A binder approaching this site has to deal with helices on which greasy side chains sit among charged and polar ones, with a short loop alongside. Burying the greasy groups releases water and is usually favorable, but any polar group buried with them needs a new partner. The target is a DUF2853 family protein from Phyllobacteriaceae, possibly just one domain of it, and the binder is a nanobody. All structures and effects described here come from prediction, and real binding may differ.

Target sequence: MDDHLADIRRYDPTADAEAVERIVKYLGVALRNPRSVHIDPQESRQIARVRDKWCSGRLGCSDGEKCHLATEMAALAMDGDGEKRRVTFYYLVAKQLGRLEAL

Starting nanobody: QVQLQESGGGLVQAGGSLRLSCAASGRTSIIFIMGWFRQAPGKEREFVTAIEVLSGSTNYADSVKGRFTISRDNAKNTAYLQMNSLKPEDTAVYYCAGSVRFGYIEAEGYNYWGQGTQVTVSS

Residues are numbered sequentially along each chain, without an antibody numbering scheme. At the start, F32 in the nanobody's CDR1 loop rests on target M73, A77 and Q96. In CDR2, E52 forms a salt bridge with target K95, L54 lies against L69, A70 and Q96, and S55 shares a backbone hydrogen bond with Q96. In CDR3, R101 and F102 engage the target around Y11, and Y104 meets P13. This is our initial working design, against which variants are compared until one replaces it.

The interaction made by the S55D variant is predicted to lose a great deal of strength against the working design. Binder S55 lies close enough to target Q96 for their backbones to hydrogen-bond. Aspartate keeps the same backbone atoms, yet no reliable pose emerges. A charge may be costly to strip of water at such close quarters, so S55 stays.

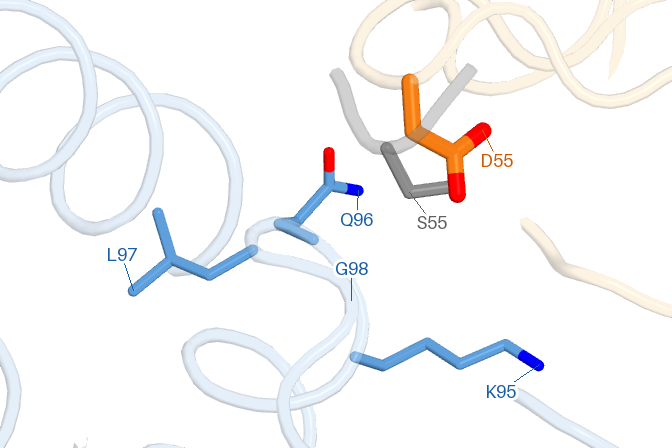
S55D is shown near target K95, Q96, L97 and G98, with the old side chain gray, the new one orange and target residues blue. Throughout, dashed lines are the polar contacts of just the one model drawn; the text goes by what most predictions agree on, which may be fewer bonds.

Binding after S29L is predicted to be much stronger. The serine at binder position 29, in CDR1, only grazes target M73 and L76, whereas leucine settles against both and reaches E72. It probably gains by covering exposed nonpolar surface on this helix, which a small hydroxyl side chain cannot do. S29L enters the working design.

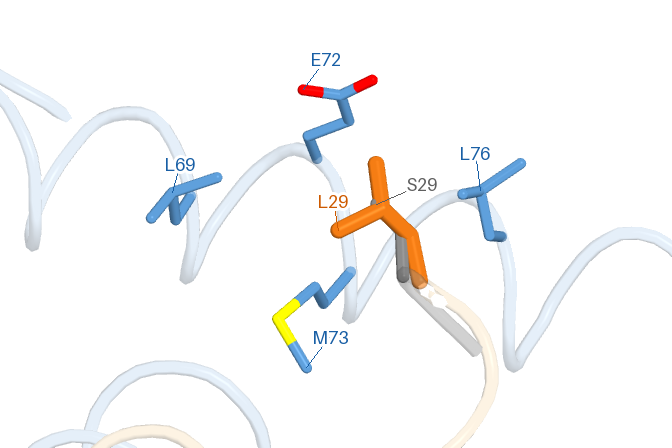
S29L is shown beside target L69, E72, M73 and L76.

The prediction for S55W + F102M flags a large possible affinity loss. Binder S55 and F102 each make a backbone hydrogen bond, to target Q96 and Y11 respectively, and the F102 ring lies against D12, K95 and Q96. The variant cannot be placed with confidence. Tryptophan may crowd CDR2, or flexible methionine may replace a flat ring poorly; the pair cannot tell us which, and neither is kept.

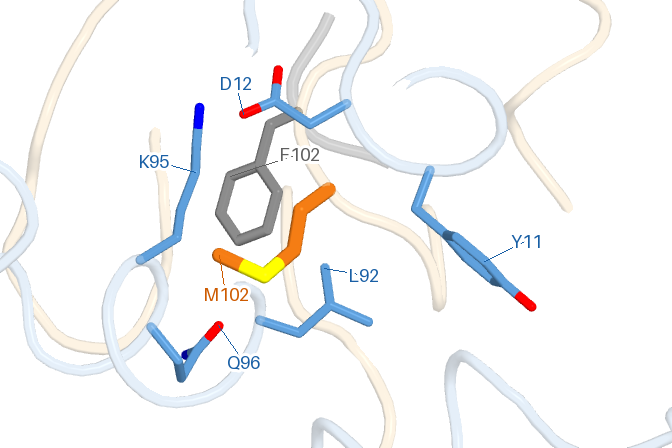
F102M is shown among target Y11, D12, L92, K95 and Q96.

The F32H + S55V variant is expected to interact far more weakly than the working design. Histidine at binder position 32 hydrogen-bonds to target Q96 but gives up the phenylalanine's contacts with M73 and A77. Valine at 55 touches target L97 in place of the backbone bond to Q96, and binder F102 loses its bond to Y11. The new contacts apparently cannot repay these losses, though the blame cannot be divided between the mutations.

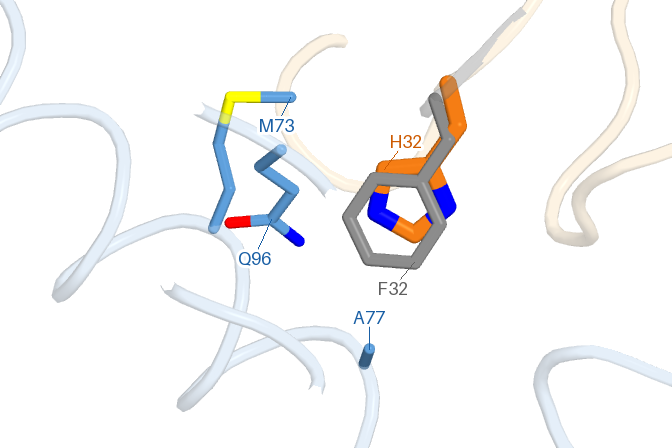
F32H is shown with target M73, A77 and Q96.

Modelled binding after E52Q + L54Y is much weaker. In the working design, binder E52 now only brushes target K95, while L54 nestles among K66, L69, A70 and Q96. With no dependable pose, there are no new contacts to inspect. An oversized tyrosine in the leucine's niche is a plausible cause, but removing the charge at 52 could also contribute.

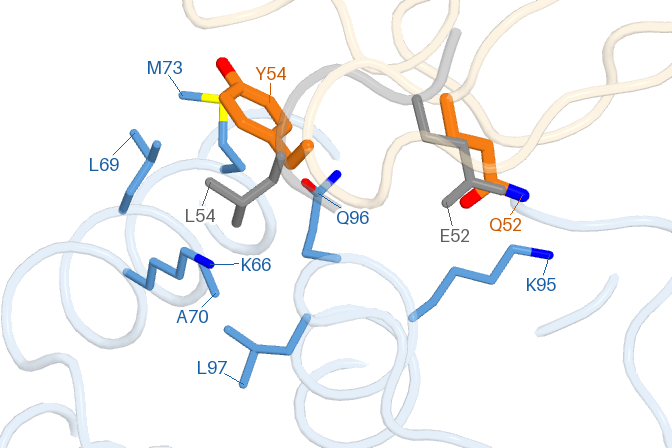
E52Q + L54Y is shown near target K66, L69, A70, K95 and Q96.

For I31L + G103T, the prediction flags a possible affinity gain. Binder residue 31 hardly reaches target M73 as either isoleucine or leucine, and residue 103, in CDR3, has no lasting target contact before or after. The contacts therefore do not explain the gain. Replacing glycine could stiffen CDR3, and leucine could help CDR1 settle, but both ideas are conjecture. The two mutations join S29L in the working design.

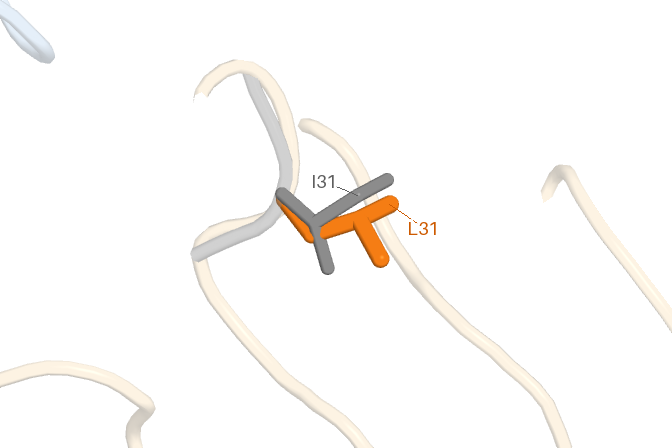
I31L is shown, with no target residue close enough to be drawn.

The interaction made by the L29S variant is computed to lose much of the working design's strength. Restoring serine trades the leucine's packing on target E72, M73 and L76 for a glancing touch on the latter two. This reversal is a useful control, showing that L29 still matters with L31 and T103 present.

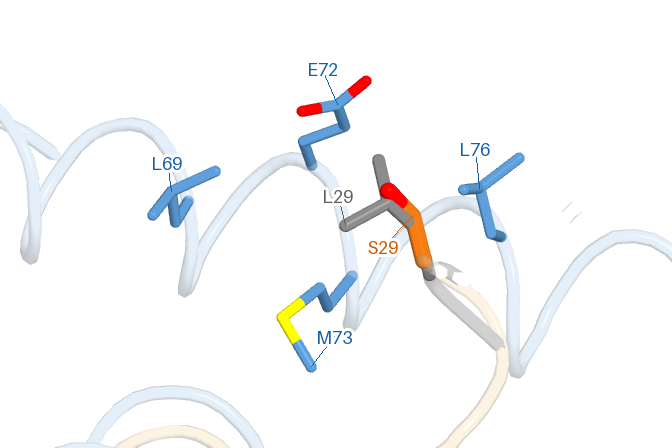
L29S is shown beside target L69, E72, M73 and L76.

Binding after L29S + L54Q is expected to be far weaker. Both binder leucines lie on the same target helix, L29 around M73 and L76, and L54 around L69 and A70. With polar side chains in both places, the prediction finds no convincing pose. Since L29S is already costly alone, this says little about glutamine at 54 itself.

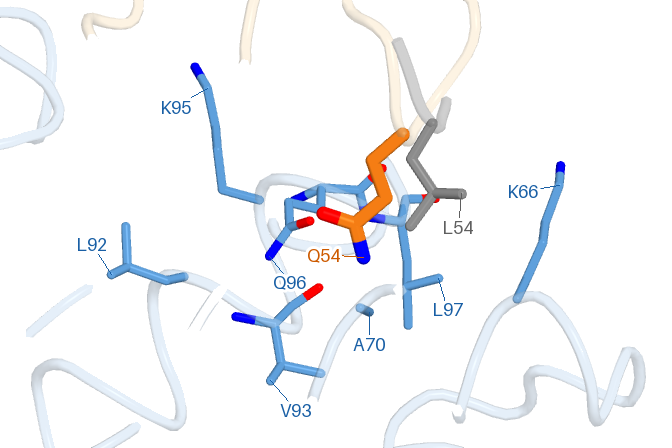
L54Q, with the variant laid onto the earlier design's pose, is shown near target K66, A70, Q96 and L97.

R101W raises a flag for a large predicted drop in affinity. Both arginine and tryptophan lie against target Y11, and the variant even adds a salt bridge from binder E52 to K95 and a contact from L54 to M73. The contacts do not account for the loss. Arginine's charge or flexibility may suit this spot better than a broad, rigid ring, and R101 stays.

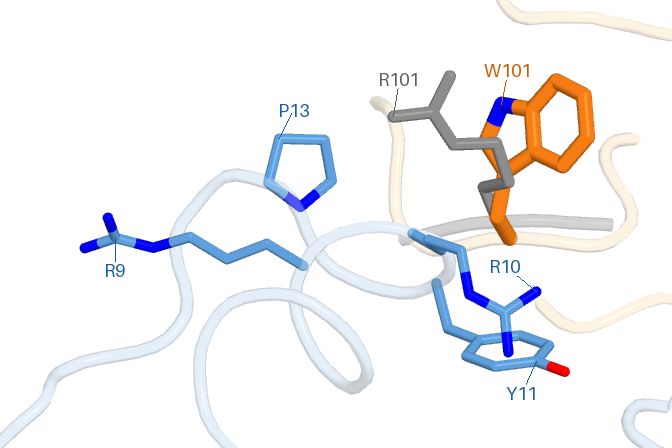
R101W is shown near target R9, R10, Y11 and P13.

The L31D variant is predicted to make a much weaker interaction than the working design. Aspartate, like leucine, scarcely meets target M73, so the telling change lies elsewhere: binder L29 loses E72 and L76, although L54 picks up M73. This suggests that residue 31 helps shape CDR1, and that a charge here displaces the nearby leucine.

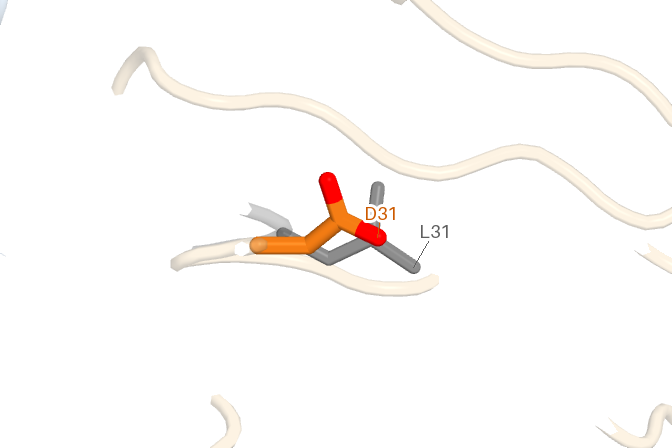
L31D is shown, with no target residue near enough to appear.

Computed binding after E52S + Y104F is about the same. Binder E52 and Y104 each only skim target K95, and their replacements make no persistent target contact, while L54 gains a contact with L97. The glutamate's charge and the tyrosine's hydroxyl thus seem dispensable, at least when removed together. The working design is unchanged.

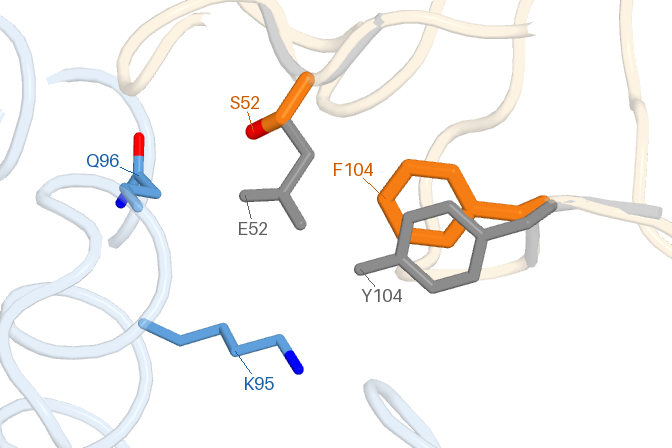
E52S + Y104F is shown near target K95 and Q96.

With L31W, the prediction points to a steep fall in affinity. Despite its size, tryptophan still makes only marginal contact with target M73. Binder F32 gains L92 and L54 gains M73, but L29 again slips off E72 and L76. A bulky ring and a small charged group produce the same slip, which suggests that CDR1 needs a side chain at 31 that fits the loop itself.

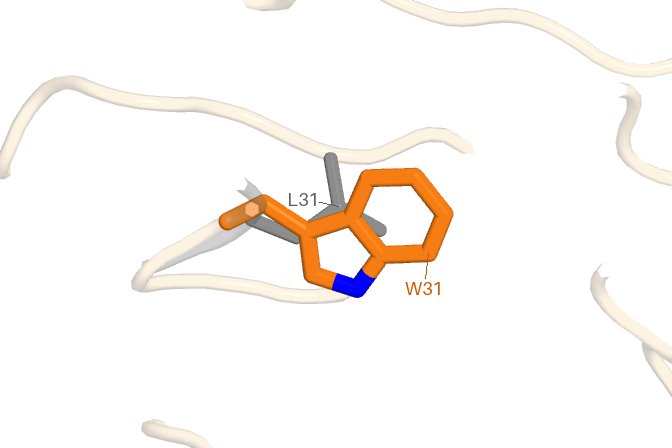
L31W is shown, with no target residue within drawing range.

The interaction made by L29N + Y104D is modelled as far weaker than that of the working design. Asparagine is close to leucine in size but polar, and it retains target L76 while losing E72 and M73. Aspartate at binder position 104 has no stable target contact, and the E52 salt bridge to K95 returns. Poorer packing at 29 is a likely cause, though Y104D may share the cost.

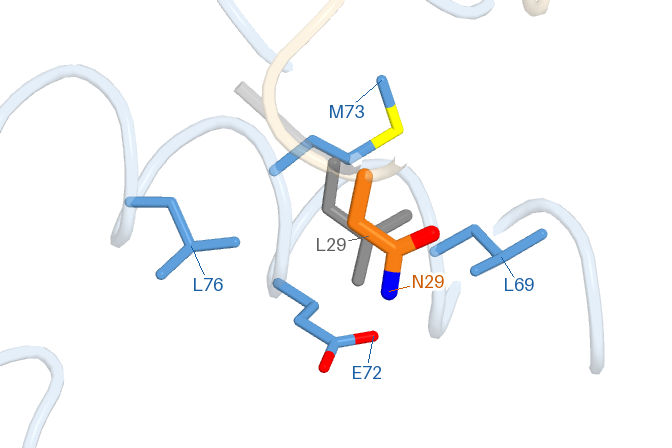
L29N is shown beside target L69, E72, M73 and L76.

Binding after R101Y + F102W is predicted to be much weaker. Binder Y101 still lies on target Y11. W102 preserves the phenylalanine's backbone bond to Y11 and its contacts with D12, L92, K95 and Q96, and also packs against Y11. Nothing here explains the decline. It echoes the earlier aromatic replacement of R101, but the effect of F102W cannot be separated out.

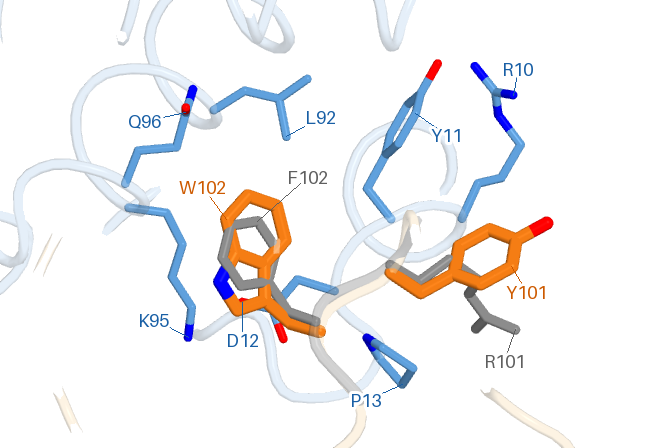
R101Y + F102W is shown among target R10, Y11, D12, L92, K95 and Q96.

The flag on L54E + S55E is a large possible loss of predicted affinity. These mutations put adjacent negative charges where binder L54 covers target L69, A70 and Q96 and where S55 bonds to the Q96 backbone. No trustworthy pose results. Burying carboxylates against partly nonpolar surface is probably expensive, even with target lysines nearby.

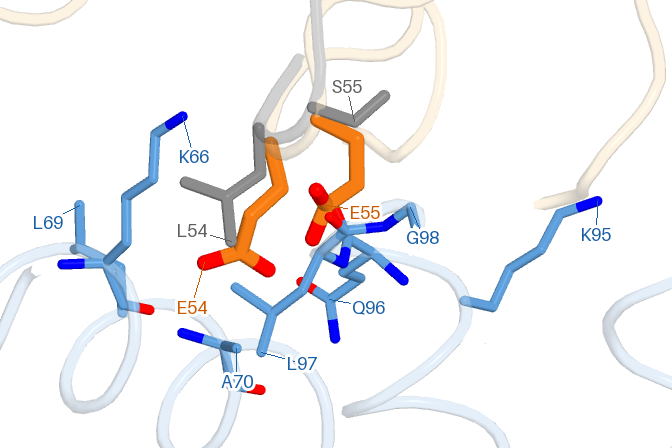
L54E + S55E, with the variant laid onto the earlier design's pose, is shown near target K66, L69, A70, K95 and Q96.

The F32Y variant is expected to lose considerable strength against the working design. Tyrosine keeps the ring's contacts with target M73, A77 and Q96 and adds a hydrogen bond to the M73 backbone. Meanwhile binder L29 loses M73 and L54 gains it. The added hydroxyl may force its neighbors to shift, and a helical backbone that is already hydrogen-bonded probably offers little in return.

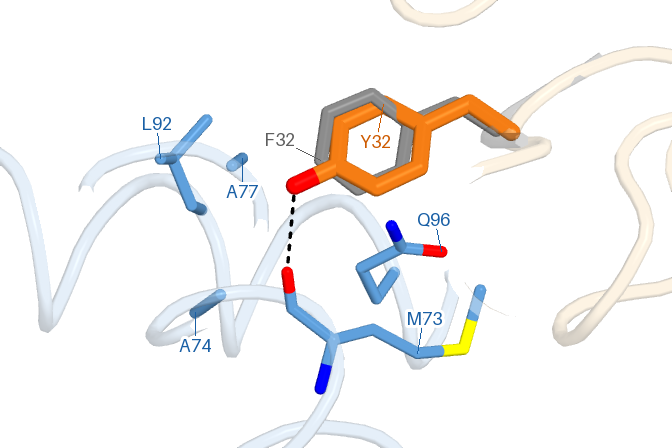
F32Y is shown with target M73, A74, A77, L92 and Q96.

Modelled binding after L29W + Y104R is far weaker. Tryptophan at binder position 29 holds target M73 but misses E72 and L76. Arginine at 104 finds no regular partner in place of the tyrosine's light touch on K95, and the E52 salt bridge reappears. A larger hydrophobic group seems to fit the helix less well, although Y104R may also contribute.

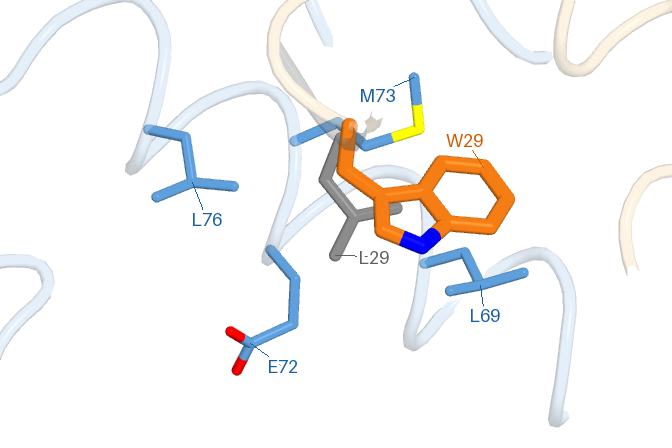
L29W is shown beside target L69, E72, M73 and L76.

For L29V + L31I, the prediction flags a large possible affinity loss. Valine, one carbon shorter than leucine, reaches target L76 but not E72 or M73. Isoleucine restores the original binder residue at 31 and remains at the fringe of M73. Reduced reach at 29 is a reasonable explanation, but this pair does not isolate either mutation.

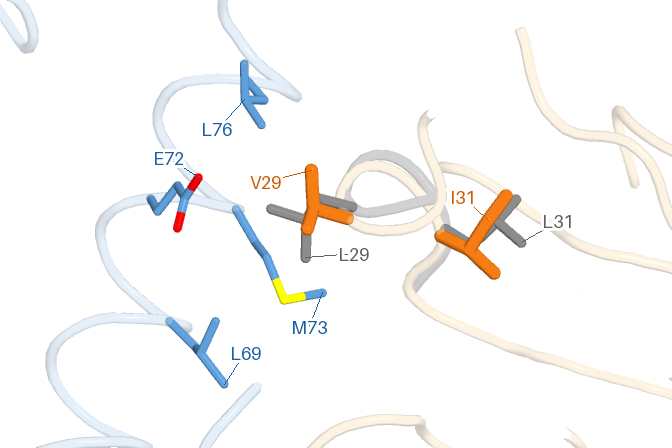
L29V + L31I is shown near target L69, E72, M73 and L76.

The best design overall is S29L + I31L + G103T, with a confidently modelled interface and much stronger predicted binding than the starting nanobody.

Final sequence: QVQLQESGGGLVQAGGSLRLSCAASGRTLILFIMGWFRQAPGKEREFVTAIEVLSGSTNYADSVKGRFTISRDNAKNTAYLQMNSLKPEDTAVYYCAGSVRFTYIEAEGYNYWGQGTQVTVSS

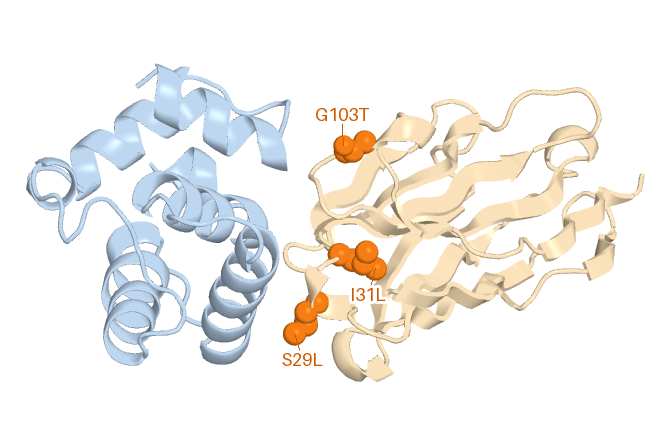
The whole final complex is shown with the target pale blue, the binder pale orange and side chains that differ from the start as orange spheres.

For this target, the predictions favor closely fitted nonpolar side chains along the helix bearing M73. Binder position 29 wants leucine, spanning target E72, M73 and L76, and position 32 wants an unsubstituted phenylalanine ring on M73, A77 and Q96. V53 also touches M73, and L54 covers L69, A70 and Q96, though L54 was only changed in pairs. Elsewhere, the predictions favor a small, neutral serine at 55 for the backbone bond to Q96, arginine at 101 against Y11, and phenylalanine at 102, bonded to the Y11 backbone and resting on D12, L92, K95 and Q96. L31 and T103 are favored together, probably for indirect reasons, while 52 and 104 tolerate at least one paired change.

The predictions argue against acidic residues at 54 and 55, aromatic rings at 101, aspartate or tryptophan at 31, and polar, shorter or bulkier replacements at 29, though several of these were seen only in combination. Above all, they discourage trading well-fitted nonpolar packing for an extra hydrogen bond or salt bridge.